# Side-chain replacements in a minibinder against a DUF2150 family protein

The target is a DUF2150 family protein from Halobacteria.

Target sequence: MNDSTELLDLQKRQQKHDKEHHRDIFTLPYPERMNHYVLHFSKYVGRMSRDYADDDMRIEQIEKTLADSFIVGLAAANTLNLDLQNELEKMFGLEANGVAEWGEALNPADDVMDSEELKEWLFTRMASPAGRMANAMESLDHMEPMNTREVLEEETVEIISDLLIAAENLGTDLEEILDERWTEIEEESIL

Starting minibinder: MIRRSRRDKERDLETIEFLLENLYDVFEEADELYEEFEEAVEKNGEDGDGDQAEEFPKDEEKYDKKFDELRQEARELLEKIIEKLKKLR

The predicted pose of the binder on its target:
């Protein structure tokens, strides 16, 4: 029995969302779907840069960017057919069950980041994976698809890990902000 | 290095089920694409014009690429499923 939300539960929820609300993207081949998500990550890195420069930025705006980034990360992981639980265990050599436990396990020492440090950290951490994913998509016509897919897989997992750490440092209930954001998106796309 | 728990094995089975559902979805997408292709061929035949044969080569290449991409996705899914099954023995 699952006592807490696990990454697979979130992946399943996102896939249901995509099948019901984004069929125009969900039915596209993997390269076109990934290009869509890479552009969204680039947009969110741009927002993180502006948030970093804005001393008056409210924590709720940071949480919205975190939720949007996580949702696109889940969609990217599903498009790549990733087992996020297994990939995190492999990348970090750690075990955890639920998303809250993953946030603690990945970096408990970052408990001391204040909001200004977190904004800088998040922008710095997200810019490189977003750039490497964009480069992989640009090189798709000139490289073997397998090598491009491996880069996309690794950077997607890294992005998810960074977002789990960020949620832990904010003290944010990741499950709650994702559920609120899914609801908001689904209401906007209906009818 | 770390031994796998009973929960880890149960999670792997759940992941395999998820991947199998995704594989089924790939076959459904292929069926929908094939129906779209048949409609495109039927529409061009109703126009009955050899001068439009060039549009078929362009449309044919688009559909061929999409079918190839679906085939590659199915292969990737099968490889991931097989890998997880090997871990379960």
């Amino acid at each position: 029995m699952n006592d807490s939300t696990e990454l697979l539960d979130l992946q399943k929820r996102q896939q249901k969302h995509d099948k019901e609300h984004h069929r125009d993207i969900f039915t596209l081949p993997y390269p076109e779907r990934m290009n869509h998500y890479v552009l969204h990550f680039s947009k969110y890195v741009g927002r993180m840069s502006r948030d970093y420069a804005d001393d008056d930025m409210r924590i709720e705006q940071i949480e919205k960017t975190l939720a949007d980034s996580f949702i696109v990360g889940l969609a990217a992981a599903n498009t790549l057919n990733l087992d996020l639980q297994n990939e995190l265990e492999k990348m970090f050599g750690l075990e955890a069950n639920g998303v809250a436990e993953w946030g603690e396990a990945l970096n408990p020492a970052d408990d001391v980041m204040d909001s200004e440090e977190l904004k800088e950290w998040l922008f710095t951490r997200m810019a490189s994976p977003a750039g490497r994913m964009a480069n992989a998509m640009e090189s798709l016509d000139h490289m073997e698809p397998m090598n491009t897919r491996e880069v996309l897989e690794e950077e997607t997992v890294e992005i998810i890990s960074d977002l789990l750490i960020a949620a832990e440092n904010l003290g944010t209930d990741l499950e709650e902000i994702l559920d609120e954001r899914w609801t908001e998106i689904e209401e906007e796309s209906i009818l | 290095m770390i031994r796998r728990s009973r929960r880890d094995k149960e999670r792997d089975l759940e992941t395999i089920e998820f991947l199998l559902e995704n594989l089924y979805d790939v076959f459904e997408e292929a069926d929908e694409l094939y129906e779209e292709f048949e409609e495109a061929v039927e529409k061009n035949g109703e126009d009955g014009d050899g001068d439009q044969a060039e549009e078929f080569p362009k449309d044919e290449e688009k559909y061929d690429k999409k079918f190839d991409e679906l085939r590659q996705e199915a292969r990737e899914l099968l490889e991931k499923i097989i890998e997880k099954l090997k871990k379960l023995r």

All structures and binding effects here are computed predictions, with no experimental measurements behind them.

## D12S + F18Y + K87I

D12S + F18Y + K87I comes out behind the starting sequence in the prediction, so the start remains the working design. Originally, binder F18 lies against target L8, Q11, K12 and Q15, binder D12 sits near the similarly charged target D83, and binder K87 only grazes target N86.

The variant cannot be placed reliably on the target, which leaves no new contacts to compare. Tyrosine's hydroxyl may be unwelcome where phenylalanine fits closely, but the other replacements could also be responsible.

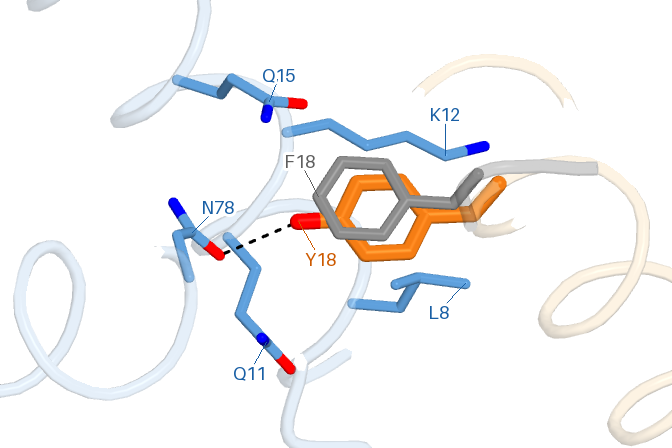
F18Y near target L8, Q11, K12, Q15 and N78, with the old side chain gray, the new one orange and target residues blue. Dashes in these pictures mark polar contacts in a single prediction; a bond that most other predictions lack is treated as absent in the text.

## L19Q

L19Q is predicted to be beneficial and enters the working design. Both side chains, on the binder's first helix, merely brush target N81. An amide may suit that polar neighbor better than leucine does, but the contacts do not explain the gain. In fact, target E153 loses its salt bridge to binder K80 and ends up near the acidic binder E76.

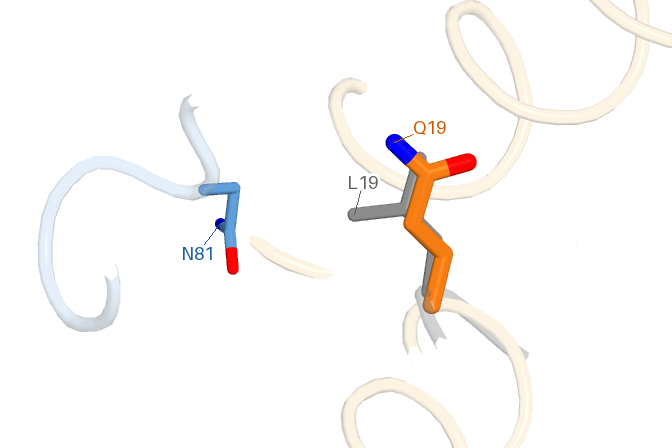
L19Q beside target N81.

## K65F

K65F ranks about level with the working design and is not kept. Neither lysine nor phenylalanine at this second-helix position holds a lasting contact with the target, so the ring apparently has little to contribute.

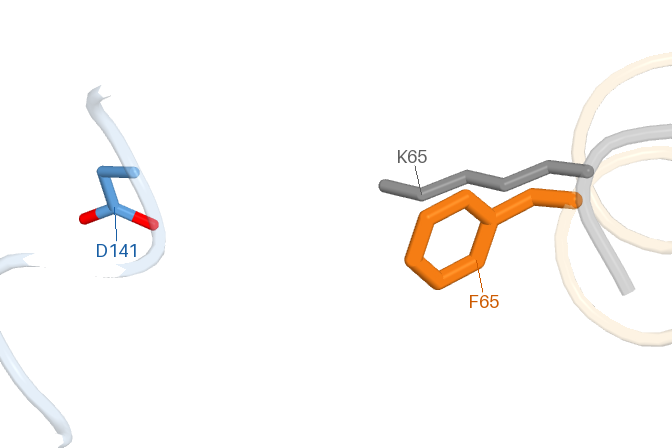
K65F with target D141.

## N22D + D25S + K80T

N22D + D25S + K80T scores far below the working design and is dropped. Beforehand, binder N22 hydrogen-bonds to target Q15, binder D25 forms a salt bridge with target K19, and binder K80 hydrogen-bonds to the backbone of target L80 and N81.

No dependable binding arrangement emerges afterward. Aspartate lacks asparagine's hydrogen-bond donor, serine has no charge, and threonine has much less reach than lysine. Any of these losses could matter.

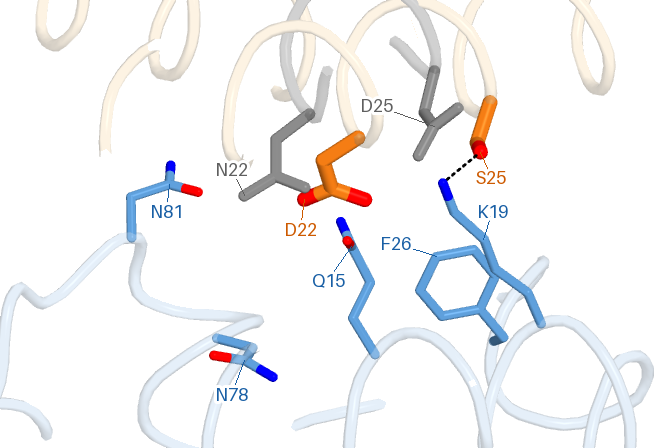
N22D and D25S among target Q15, K19, F26, N78 and N81.

## E32V + K66R + E69A

The E32V + K66R + E69A variant is expected to be a stronger binder and becomes the working design. Where binder K66 has no stable partner, R66 rests against target P29 and hydrogen-bonds to the backbone of target T27. Shortening binder E69 to alanine shifts its contact from target P31 to P29. On the first helix, V32 gives up a salt bridge to target R23 and only skims that residue.

Elsewhere, binder D25 and E29 settle against target K19 and F26, respectively, and binder E73 pairs with target R33. A plausible reading is a better fit around this target loop, whose backbone suits arginine's hydrogen-bond donors, although no single replacement can take the credit.

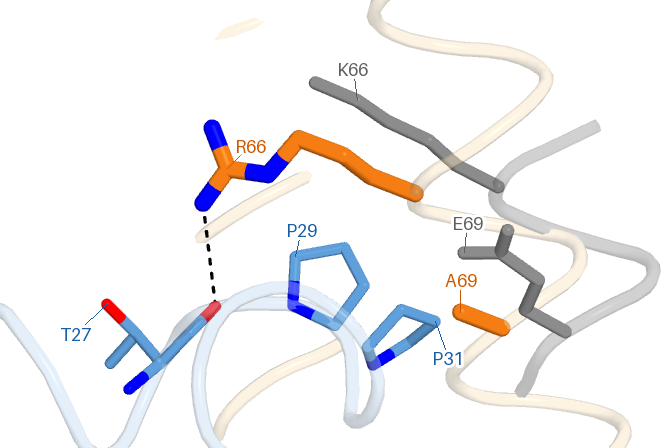
E69A and K66R alongside target T27, P29 and P31.

## R7E + R66V + L77I

R7E + R66V + L77I is predicted to be strongly deleterious and is discarded. Reversing the charge at binder position 7, early in the first helix, removes its salt bridge to target E6. Binder V66 still touches target P29, but its side chain cannot hydrogen-bond to target T27. Binder I77, like leucine, lies against target N81.

New salt bridges to target K12 and E153 do not rescue the variant. The lost arginines are the likeliest cause, in unknown proportion.

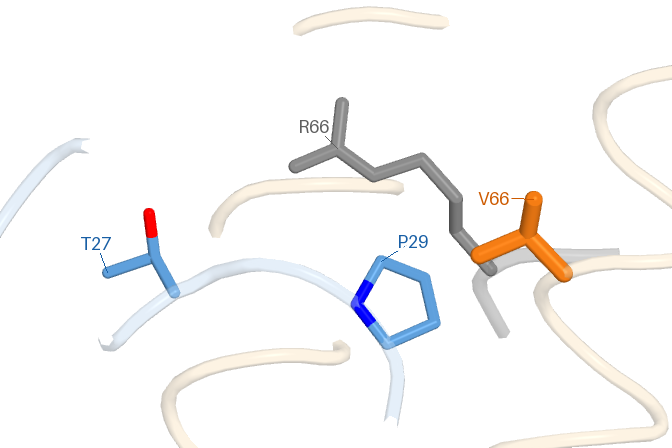
R66V next to target T27 and P29.

## T15Q + R66L + L77I

With T15Q + R66L + L77I, the variant ranks lower, and the working design stands. Binder positions 15 and 77 keep their respective contacts with target D83 and N81. Binder L66 retains target P29 but loses the hydrogen bond to target T27.

As with V66, packing against target K19 and F26 falls away, and here binder E76 also loses its salt bridge to target R149. This suggests that hydrophobic contact alone does not substitute for R66, though both variants also share L77I.

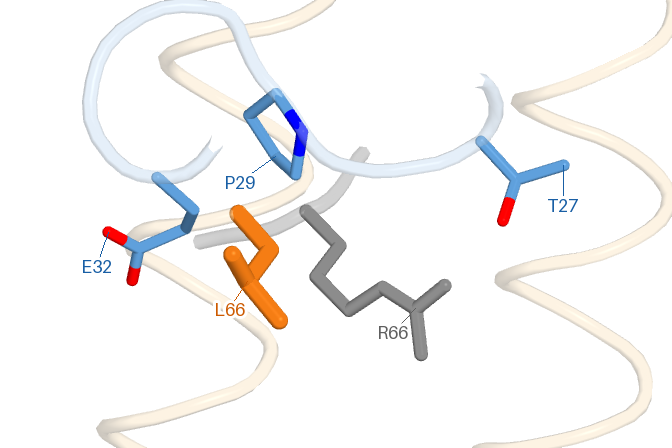
R66L with target T27, P29 and E32.

## N22L

N22L on its own comes out behind in the prediction and is set aside. In the middle of the first helix, binder N22 hydrogen-bonds to target Q15, whereas leucine offers only nonpolar contact with target Q15 and N81. Other contacts appear, including a salt bridge from binder E29 to target R33. In this sequence background, covering polar amides without bonding to them may cost more than those additions return.

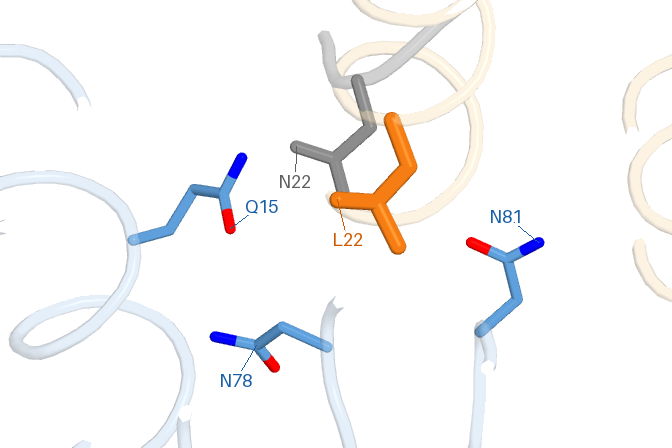
N22L facing target Q15, N78 and N81.

## K80R

K80R is predicted to be neutral, leaving the working design unchanged. Late in the second helix, binder K80 already lies against target N81 and hydrogen-bonds to its backbone. Arginine adds a bond to the backbone of target L80 and a salt bridge to target E153, but also approaches the positive target R149. The attraction and repulsion may roughly cancel.

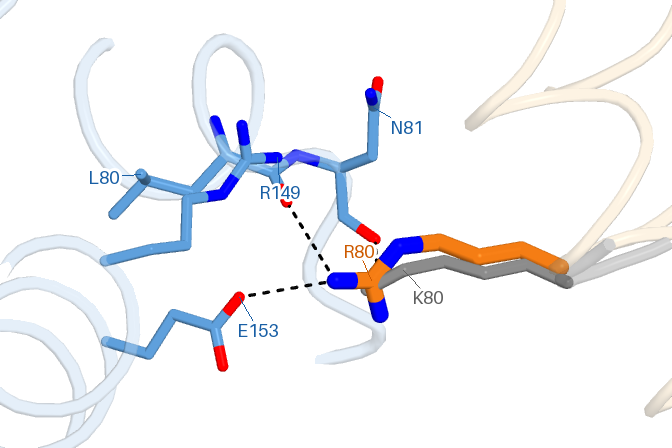
K80R amid target L80, N81, R149 and E153.

## L70Q + E76D

L70Q + E76D scores above the working design, and both second-helix replacements are carried forward. Binder D76 preserves glutamate's hydrogen bond to target N81 and salt bridge to target R149, while no longer sitting close to the negative target E153. The shorter acid thus seems to keep the attraction and shed a repulsion.

Binder Q70 lightly touches target T27, where leucine has no persistent contact, so it may contribute too.

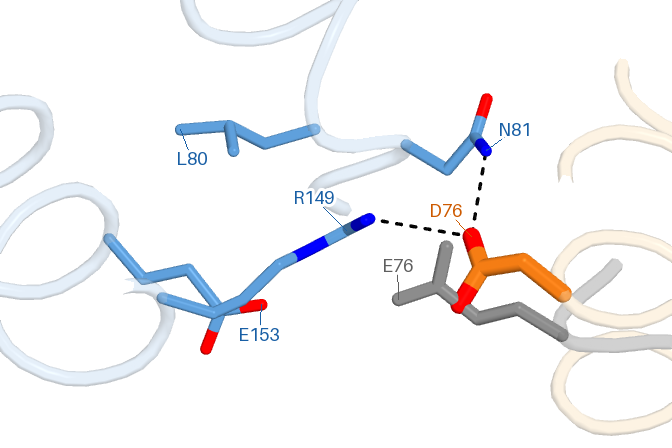
E76D near target L80, N81, R149 and E153.

## M1T + R66T + K87R

The M1T + R66T + K87R variant is expected to be a much weaker binder and is not retained. Binder R66 hydrogen-bonds to target T27 and leans on target L28, while the short threonine reaches only target P29. At the binder's N terminus, T1 loses methionine's contact with target E95. Binder position 87 stays on the fringe of target N86.

Another setback involving R66 points toward a need for its length or charge, although the methionine could matter as well.

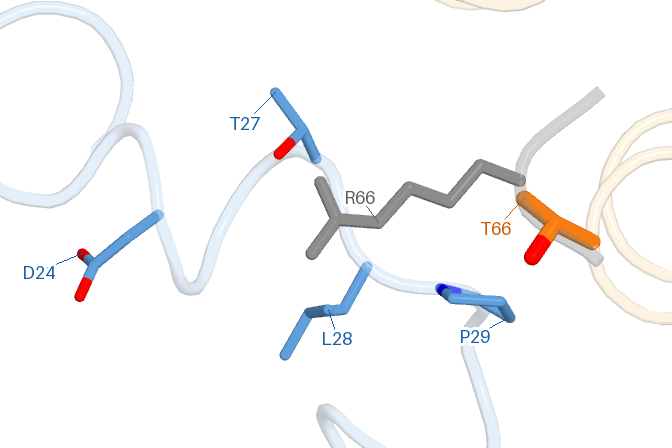
R66T beside target D24, T27, L28 and P29.

## E14D + Q72E + K80R

E14D + Q72E + K80R comes out ahead in the prediction and gives the new working design. Binder E14 sits near the like-charged target E6, whereas D14 avoids that encounter and just brushes target L8. Binder position 72 has no regular partner before or after. Binder R80 adds a hydrogen bond to the backbone of target N81 and a salt bridge to target E153.

Since K80R alone is neutral in the earlier background, relief of repulsion at position 14 is an appealing explanation. However, lysine is already near target R149 here, so arginine may now bring its contacts at little extra cost.

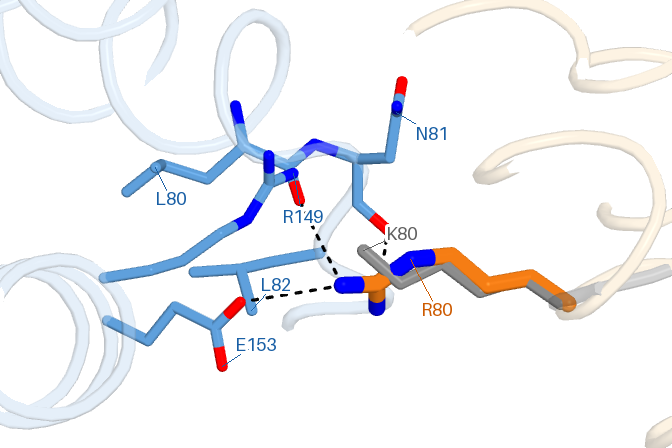
K80R with target L80, N81, L82, R149 and E153.

## R7Y + R66N

R7Y + R66N ranks far lower and is rejected. Binder Y7 hydrogen-bonds to target E6 and touches target N97, but the neutral ring cannot reproduce arginine's salt bridge. Binder N66 meets only target P29, abandoning arginine's contacts with target D24, T27 and L28.

Polarity alone appears insufficient at one or both sites. Each replacement also removes a positive charge, which may be costly against a target that is acidic overall.

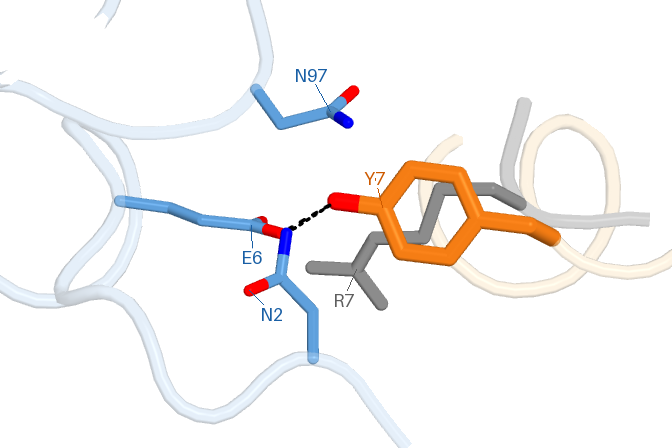
R7Y near target N2, E6 and N97.

## N22L + E29Q + E73D

Together, N22L + E29Q + E73D are predicted to be beneficial, and all join the working design. Binder Q29 trades glutamate's salt bridge with target R23 for hydrogen bonds to target R33 and the backbone of target F26, plus contact with target T27. Unlike a carboxylate, its amide can both donate and accept hydrogen bonds. Binder D73 keeps the bond to target N81 while gaining a salt bridge to target R33 and contact with target Y30.

Binder L22 rests against target Q15. By this stage N22 only grazes the target, so leucine displaces no hydrogen bond, unlike in the single replacement. It may help here or simply be carried by its companions. Binder R66 loses its bonds to target D24 and T27, suggesting that those particular bonds are dispensable.

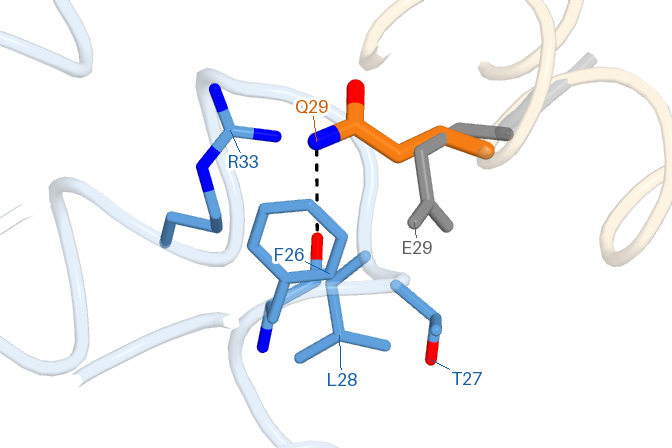
E29Q with target F26, T27, L28 and R33, the old binder superimposed on the new pose.

## Y34K + K65F + R71E

Y34K + K65F + R71E scores about the same as the working design and is not adopted. Binder positions 34 and 71 stay without sustained target contacts. Binder F65 lies against target P31 and M143, where lysine only skims target D141. That extra hydrophobic contact brings no net predicted benefit, consistent with K65F alone.

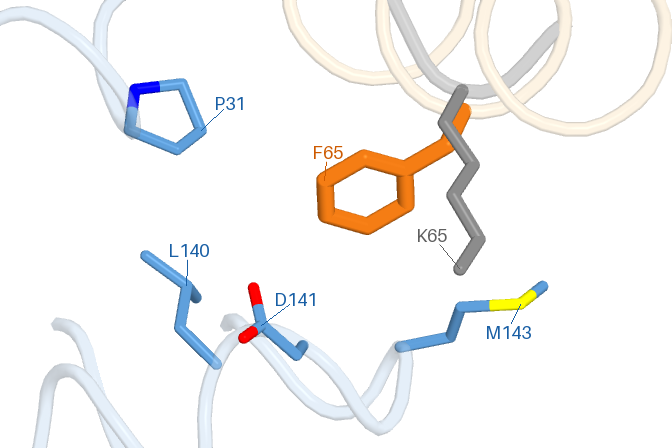
K65F among target P31, L140, D141 and M143.

## L77I + K87L + R89Q

The prediction for L77I + K87L + R89Q is neutral, so the working design stays. Either isomer at binder position 77 sits against target N81, and positions 87 and 89, at the binder's C-terminal end, do not engage the target in either version. The apparent tolerance of L77I suggests that its companions account for the earlier setbacks involving it.

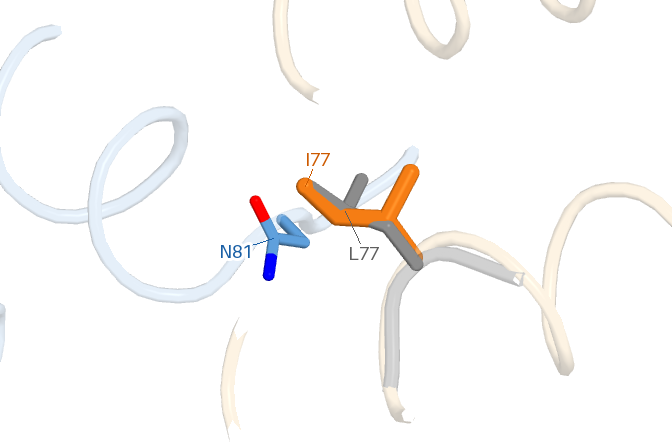
L77I against target N81.

## The resulting design

The best design carries E14D + L19Q + N22L + E29Q + E32V + K66R + E69A + L70Q + Q72E + E73D + E76D + K80R. It ranks far higher than the start, and its interface is predicted with confidence.

Final sequence: MIRRSRRDKERDLDTIEFQLELLYDVFEQADVLYEEFEEAVEKNGEDGDGDQAEEFPKDEEKYDKRFDAQREDARDLLERIIEKLKKLR

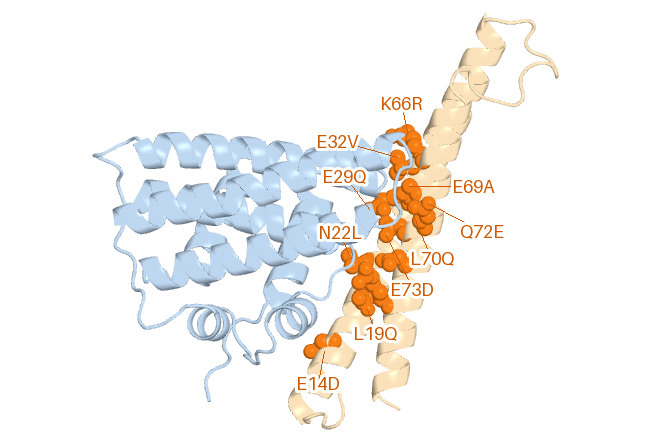
The whole final complex, with the target pale blue, the binder pale orange and side chains that differ from the start as orange spheres.

## What this target wants from a binder

The predictions favor a largely polar interface spread over both binder helices. On the first, R7 and R11 supply positive charge to target E6, and the ring of binder F18 covers the target helix from L8 to Q15. Binder acids D25 and E28 pair with target K19 and R23, and the amide of binder Q29 links target F26 and R33. Binder position 22 depends on context, with leucine unfavorable alone but accepted alongside Q29 and D73. Glutamine is favored over leucine at binder position 19, for unclear reasons.

On the second helix, the favored pattern is a long, positive R66 beside target P29 and E32, with a small binder A69 nearby. Short acids at binder positions 73 and 76 meet target R33 and R149, and both bond to target N81. An aliphatic residue at binder position 77 and a long basic one at 80 also lie against target N81, while binder K84 pairs with target D83.

The predictions argue against replacing binder R7 or R66, or stripping the polar contacts at positions 22, 25 and 80 together, and they offer no reward for phenylalanine at 65. They also lean toward keeping binder acids clear of target E6 and E153. Most of these preferences come from combined replacements, so they support the overall pattern more firmly than any single residue.